# Fitting a minibinder to the ribonuclease P protein component

The surface covered on the target, the ribonuclease P protein component from Pseudomonadota, combines helical side chains with neighboring loops that contain several glycines. The binder is a helical miniprotein of 92 residues. All structures here are computed, and effects on binding are judged from those models rather than measured.

Target sequence: MPVWHPEIMAGGACFPRRARLTGRNAFADVFAQPIKSSDRQFTVLARANLLGYPRLGLAISRKVAKSAVARNRIKRVVRESFRYHQLEIGGLDCVVMGRAGLAEQDSAVLFTALQRHWRKLAGSCVPS

Starting binder: GDEERESPIGKNLKRQLAIAKALKDKKQKLRMLKNILDMLEDAEANTKQFREVRRRSLKELKKLLKKVGDSPEIKELVKRVDKLIKKLEKMQ

This is the structural model for those sequences.
């Protein structure tokens, strides 16, 4: 099980363009009929796709993290966790929303929480 | 793989490849197979874990690509698969 380190984020690991959930319609599709995983840090919504790889949308509001620095840190942790776990996530369109108190948590705690969310969602989103 | 048989990665890769195999539209199938390869290439930069599961998935991907056809695009994708398999085999 990977432990988050700043070096994971620094290792030239660009968030690939293909993996961005883009456009209002793509977000709306996930919000309309999601499978949901929540804890104290995050609410993660997912919907199966037919792309063969996962996509990520971020909804980290100012209500959750007031400073731009805090929001950027959280977004970076989410992107790195997503990219690191992309083979486990599979063919899901995901939206990650933060919850109150998120900005107070260490990046390592956030990374671990996200891993649990990816695992739960991957196990729940079986096309049938 | 015994060590990755029940891993979330192994299960998801098998699922995506099974979905691609079942697609009747050759263009949609080819696009999905290419997408899976893109993801596996991207993941190679980030982890040495589950190398055998990834290698076996690439071998299945190659078989499915060859069943789609033998166009220049498909031949190029097969070359990319072989390159990645070699890279995984040489990682020590």

At the start, binder helix 1 lies against target L87, E88 and G52. Helix 2 runs from the target's L51–Y53 loop to its Q86, L87 and R18, and helix 3 also reaches target L87. Each candidate carries binder mutations and is compared with the current lead, initially the starting design.

## Around target L87 and the adjacent loops

In the A43F variant, the predicted interaction with the target is weakened. This binder loop position rests against target L87 as either alanine or phenylalanine, so the contacts do not explain the loss.

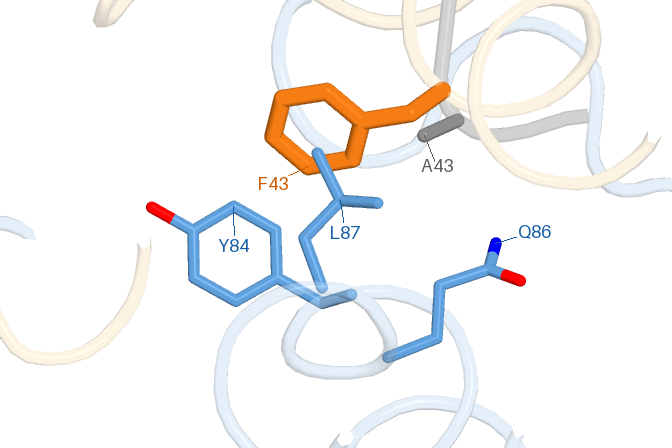
A43F near target Y84, Q86 and L87, with the old side chain gray, the new one orange and target residues blue. Only one of the repeated predictions is pictured each time, with dashes for its possible hydrogen bonds; the text follows the consensus of the predictions, so the two can differ.

For I9Y/M39R, the computed binding verdict is strongly unfavorable. Y9 in helix 1 adds a hydrogen bond to the target backbone at Y84, and R39 in helix 2 adds others at G52 and L87. However, binder L40, A43 and R54 all leave target L87, suggesting that the new bonds cannot repay the lost packing.

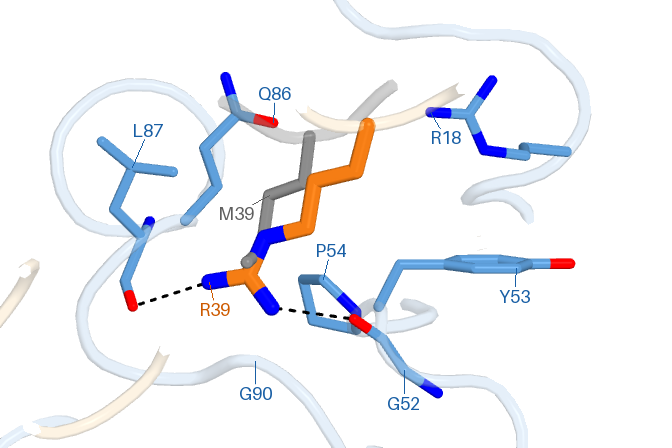
M39R beside target G52, Y53 and L87.

With Q28R, predicted binding stays about level. Both side chains only graze target L50 from helix 2, and the starting design remains the lead.

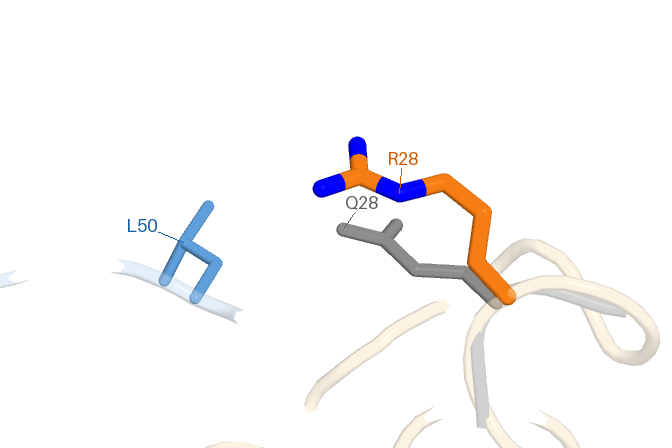
Q28R near target L50.

Our model suggests that I9T/N12S enhances recognition of the target. In helix 1, T9 keeps contact with target L87 but releases E88. S12 touches target E88, as asparagine does, and adds hydrogen bonds to the backbone of L87 and E88. Smaller side chains may let the helix settle closer, although neither mutation is tested alone. This candidate becomes the current lead.

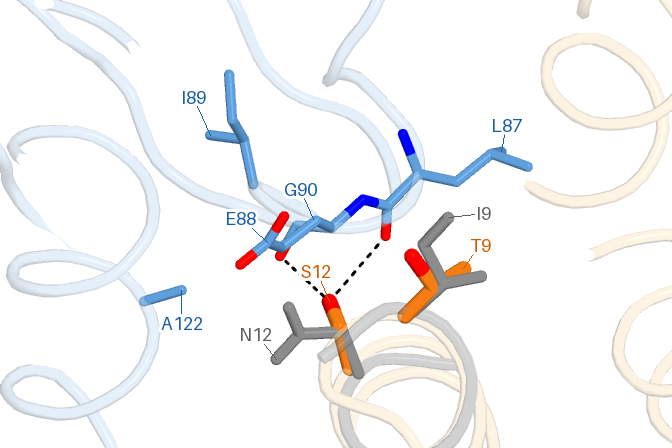
I9T/N12S beside target L87, E88 and G90.

The R15G/Q16F variant shows much poorer predicted binding. Both original helix 1 residues touch the target only lightly. F16 now packs against target G90 and G91, but binder S12 loses its bond to target L87, and binder M32 leaves target L50. Glycine may also destabilize the helix.

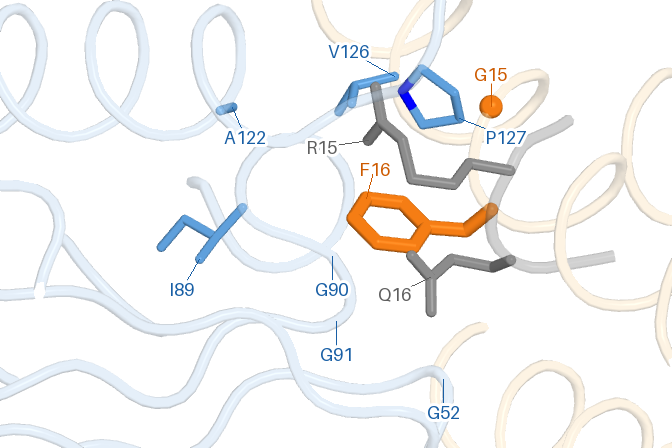
R15G/Q16F near target G90, G91 and V126.

## Along binder helix 2

In the N35Y/M39Y variant, the modelled interaction is weakened. The binder adopts a different pose, in which Y35 contacts target Y53, P54 and L87 and hydrogen-bonds to Q86. The bond from binder N35 to the target L51 backbone is gone, and position 39 no longer meets target Y53. Two rings may be too bulky for the original arrangement.

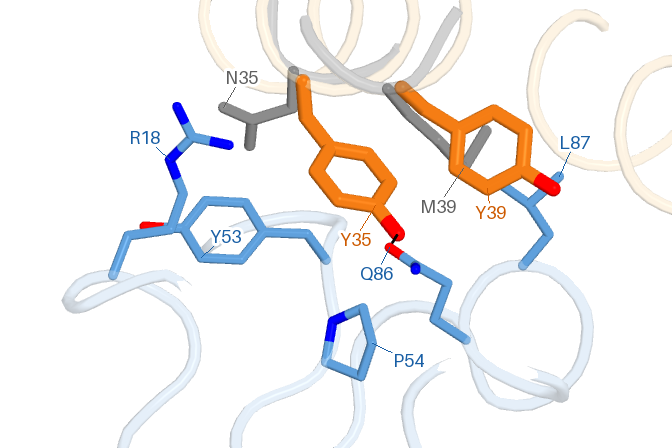
N35Y/M39Y near target Y53, Q86 and L87, with the old binder laid onto the new pose.

Looking at Q28E/M39Q, the predicted verdict is roughly neutral. E28 makes no lasting contact, while Q39 trades packing against target Q86 and L87 for a hydrogen bond to the G52 backbone. Binder S12 and R15 gain bonds to target G90, but binder I36 leaves target G52 and the salt bridge from binder D42 disappears. Gains and losses plausibly cancel, and neither mutation is kept.

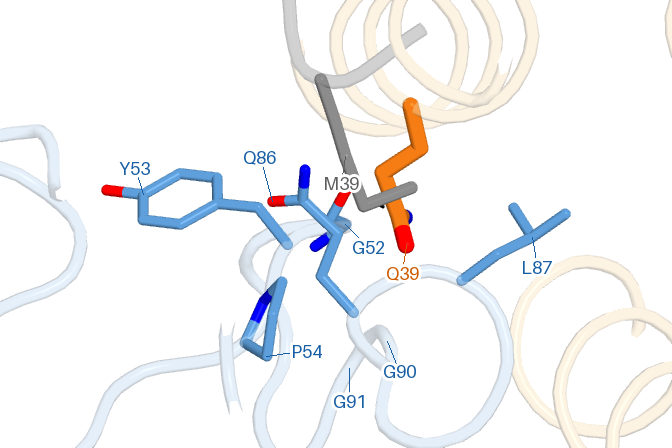
M39Q beside target G52, Y53 and Q86.

With D42E, computed binding essentially stays put. Either acidic side chain forms a salt bridge with target R18, so the extra length seems to offer nothing. The lead keeps D42.

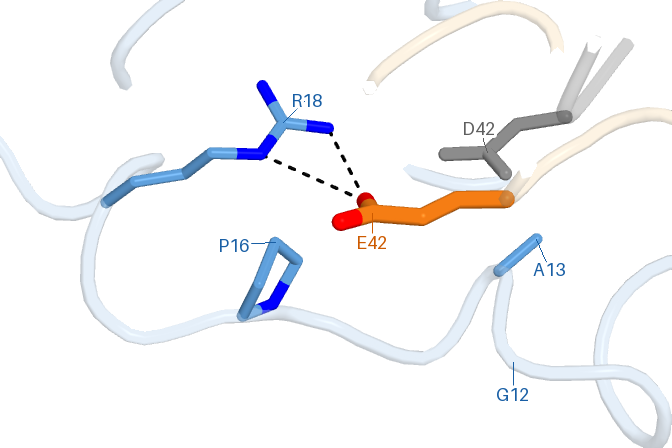
D42E beside target R18.

Our model suggests that M32S hinders recognition of the target. Methionine lies against target L50 and G52, whereas serine only brushes L50 and L51. A short polar side chain probably cannot cover this stretch of loop.

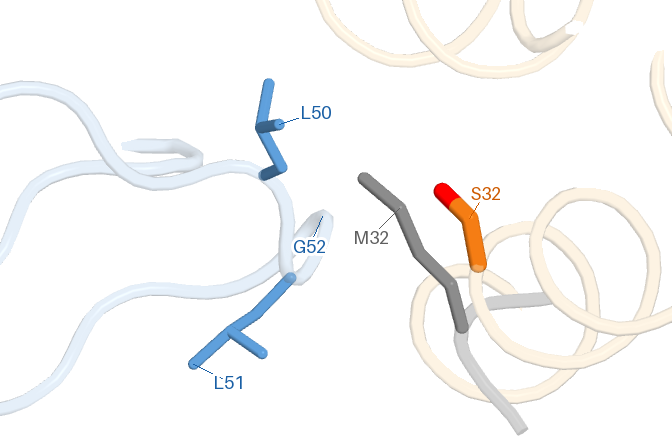
M32S near target L50, L51 and G52.

The Q16L/M39Y variant shows poorer predicted binding. L16 firms up a faint contact with target G52. Y39 keeps methionine's partners, adds target P54 and hydrogen-bonds to the backbone of Q86 and L87. Yet binder S12 loses its own bond to target L87, which may offset these gains.

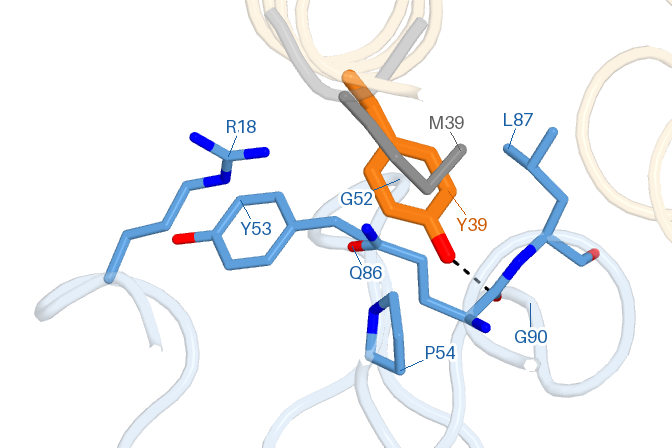
M39Y among target Y53, P54, Q86 and L87.

In the I36Q variant, the computed interaction is largely preserved. Glutamine meets target G52 just as isoleucine does, suggesting that this contact tolerates a polar group. The lead is unchanged.

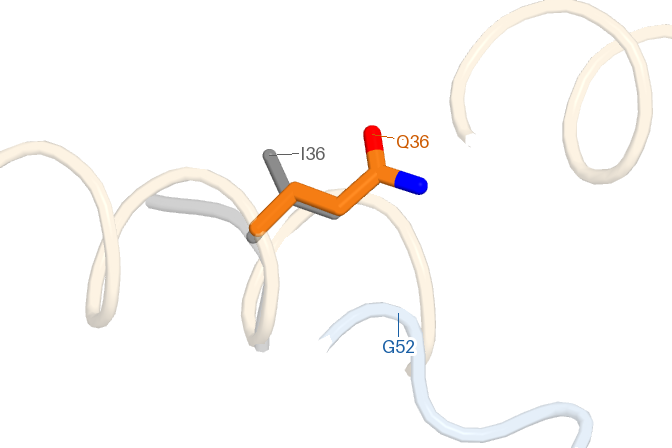
I36Q beside target G52.

## The loop after helix 2 and the surrounding helices

For A43F/F50E, the predicted verdict is favorable. F43 reaches target Q86 as well as L87, while position 50 in helix 3 has no stable target contact before or after. Binder Q16, L23 and N35 gain packing against target G91, L50 and G52, respectively, although the salt bridge to target R18 is lost. Since A43F alone sets back the starting design, its effect appears to depend on F50E or the earlier helix 1 mutations. Both new mutations enter the current lead.

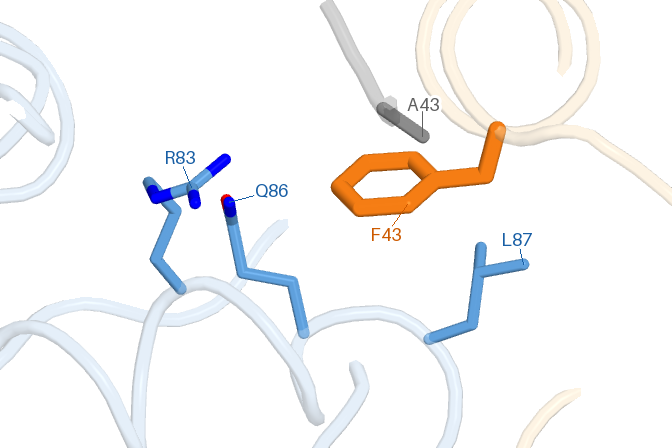
A43F near target R83, Q86 and L87.

With P8K/N35M, predicted binding goes down sharply. In the lead, P8 in helix 1 contacts target E88 and R119, and binder N35 hydrogen-bonds to the target L51 backbone. The variant cannot be placed reliably, so its contacts are unknown. Methionine's side chain cannot donate that bond, but either mutation could be responsible.

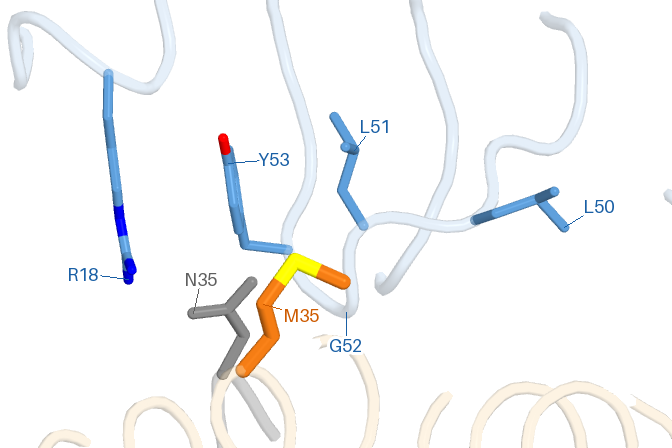
N35M near target L51, G52 and Y53, with the variant laid onto the earlier pose.

Our model suggests that F43Y/R54L hinders recognition. Y43 retains target L87 but loses Q86, and L54 in helix 3 only skims the L87 side of the site, where arginine packs. Binder Q16, N35 and M39 each lose a contact too, hinting at a wider loosening.

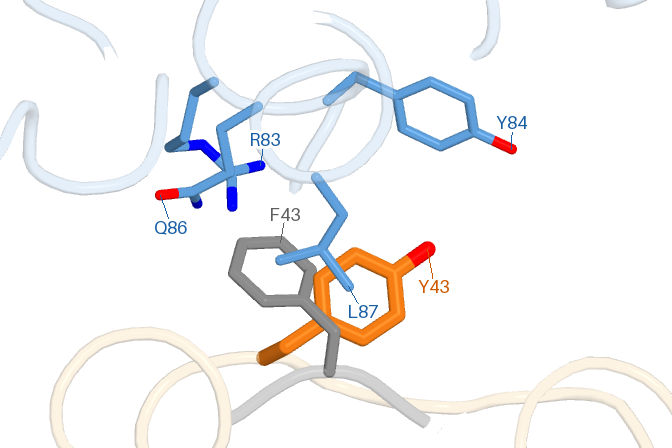
F43Y near target Y84, Q86 and L87.

The M32I variant shows essentially unchanged predicted binding and is not carried forward. Isoleucine covers target L50 and G52 as methionine does. Taken with M32S, this suggests that the position needs nonpolar bulk more than one particular shape.

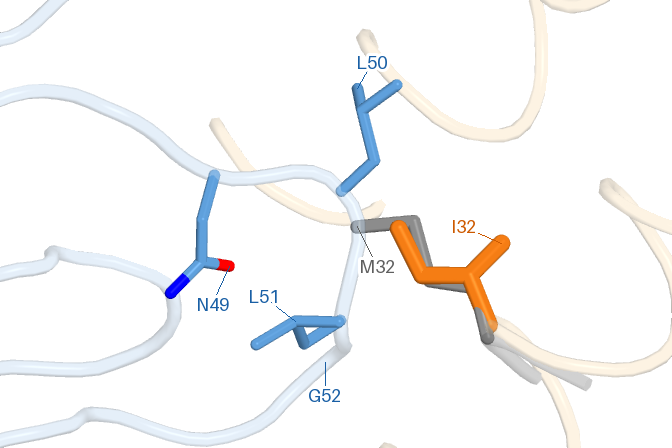
M32I beside target L50 and G52.

In the R15Q/R54K variant, the modelled interaction is weakened. In the current lead, R15 hydrogen-bonds to the backbone of target A122 and C125, which glutamine scarcely reaches. K54 loses arginine's contact with target L87. The salt bridge to target R18 returns, but other packing is lost. Arginine's reach may matter at either position.

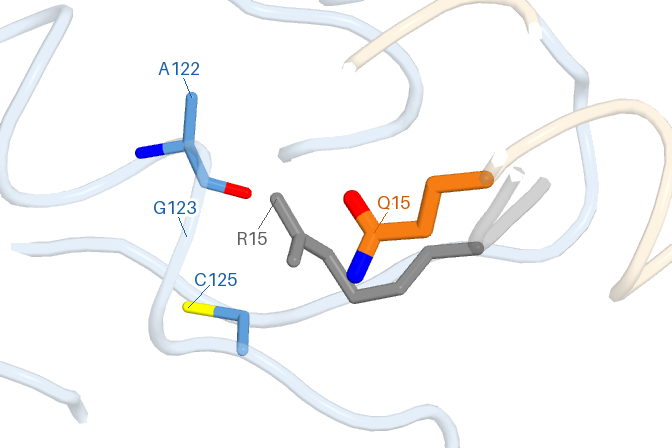
R15Q near target A122, G123 and C125.

Looking at I36Y/M39N, the computed verdict is unfavorable. Y36 keeps only a glancing contact with target G52. N39 hydrogen-bonds to target R18 and Q86 but gives up methionine's packing against L87. Polar contacts may be a poor substitute here, although the two mutations are not separated.

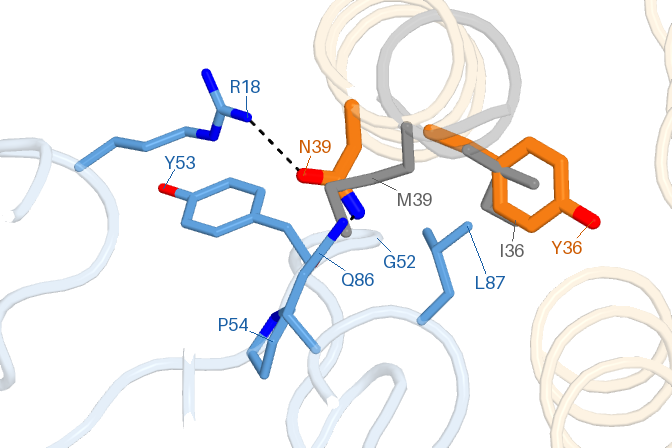
I36Y/M39N near target R18, G52, Q86 and L87.

With L40M, predicted binding goes up. The contacts do not explain why, since methionine at this helix 2 position touches target L87 more lightly than leucine does. This candidate becomes the current lead.

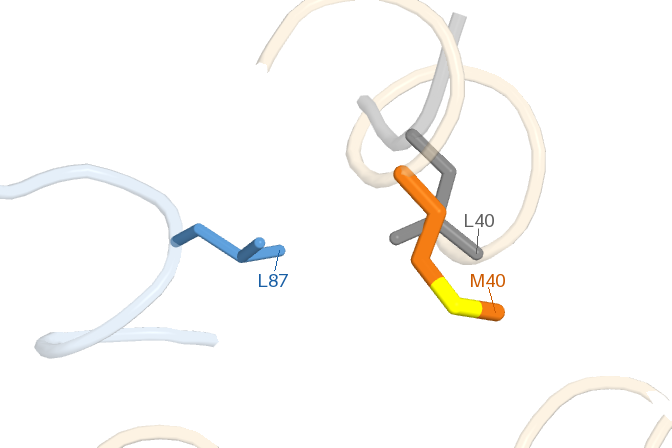
L40M beside target L87.

Our model suggests that F43S greatly hinders recognition. Serine still touches target L87 but loses Q86. Binder R15 also loses target I89 and L92, and binder Q16 its packing against target G91, while the salt bridge to target R18 reappears. In this lead, the ring probably helps seat the whole binder, and F43 stays.

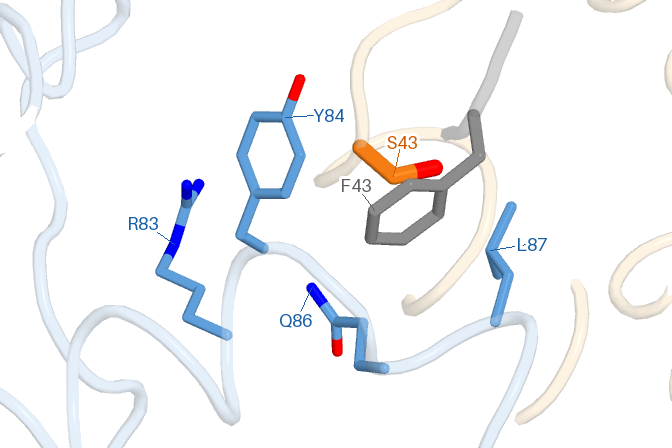
F43S near target R83, Q86 and L87.

## The whole interface

The best design is I9T/N12S/L40M/A43F/F50E. It is predicted to bind far better than the start, and its interface is modelled with confidence.

Final binder: GDEERESPTGKSLKRQLAIAKALKDKKQKLRMLKNILDMMEDFEANTKQEREVRRRSLKELKKLLKKVGDSPEIKELVKRVDKLIKKLEKMQ

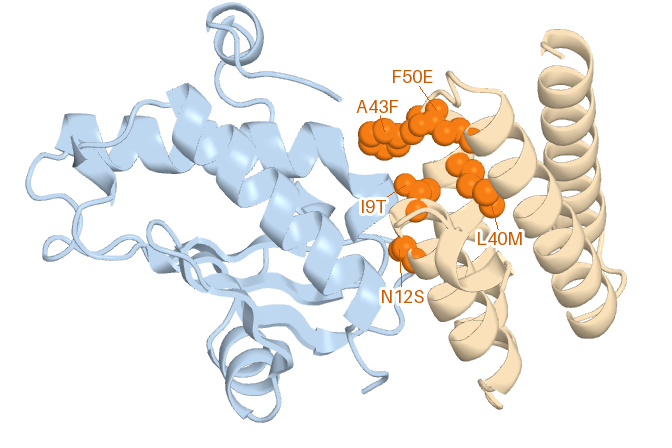
The final complex, with the target pale blue, the binder pale orange and mutated side chains as orange spheres.

The predictions favor a binder that surrounds target L87 and hydrogen-bonds to nearby backbone. Binder T9, M39, F43 and R54 supply that packing, with F43 favored only in the company of other mutations, including F50E. Methionine is preferred to leucine at binder position 40, for unclear reasons. The bonds come from polar side chains: small S12, long R15, and the amides Q16 and N35 reach target E88, I89, G91 and L51, respectively. Binder position 32 needs a sizeable nonpolar residue over target L50 and G52.

Binder positions 28, 36 and 42 tolerate some change, and the salt bridge to target R18 appears dispensable. The predictions disfavor serine at binder positions 32 and 43, paired mutations that replace R15, N35 or R54, and those that put tyrosine, arginine or asparagine at position 39, even when they add hydrogen bonds.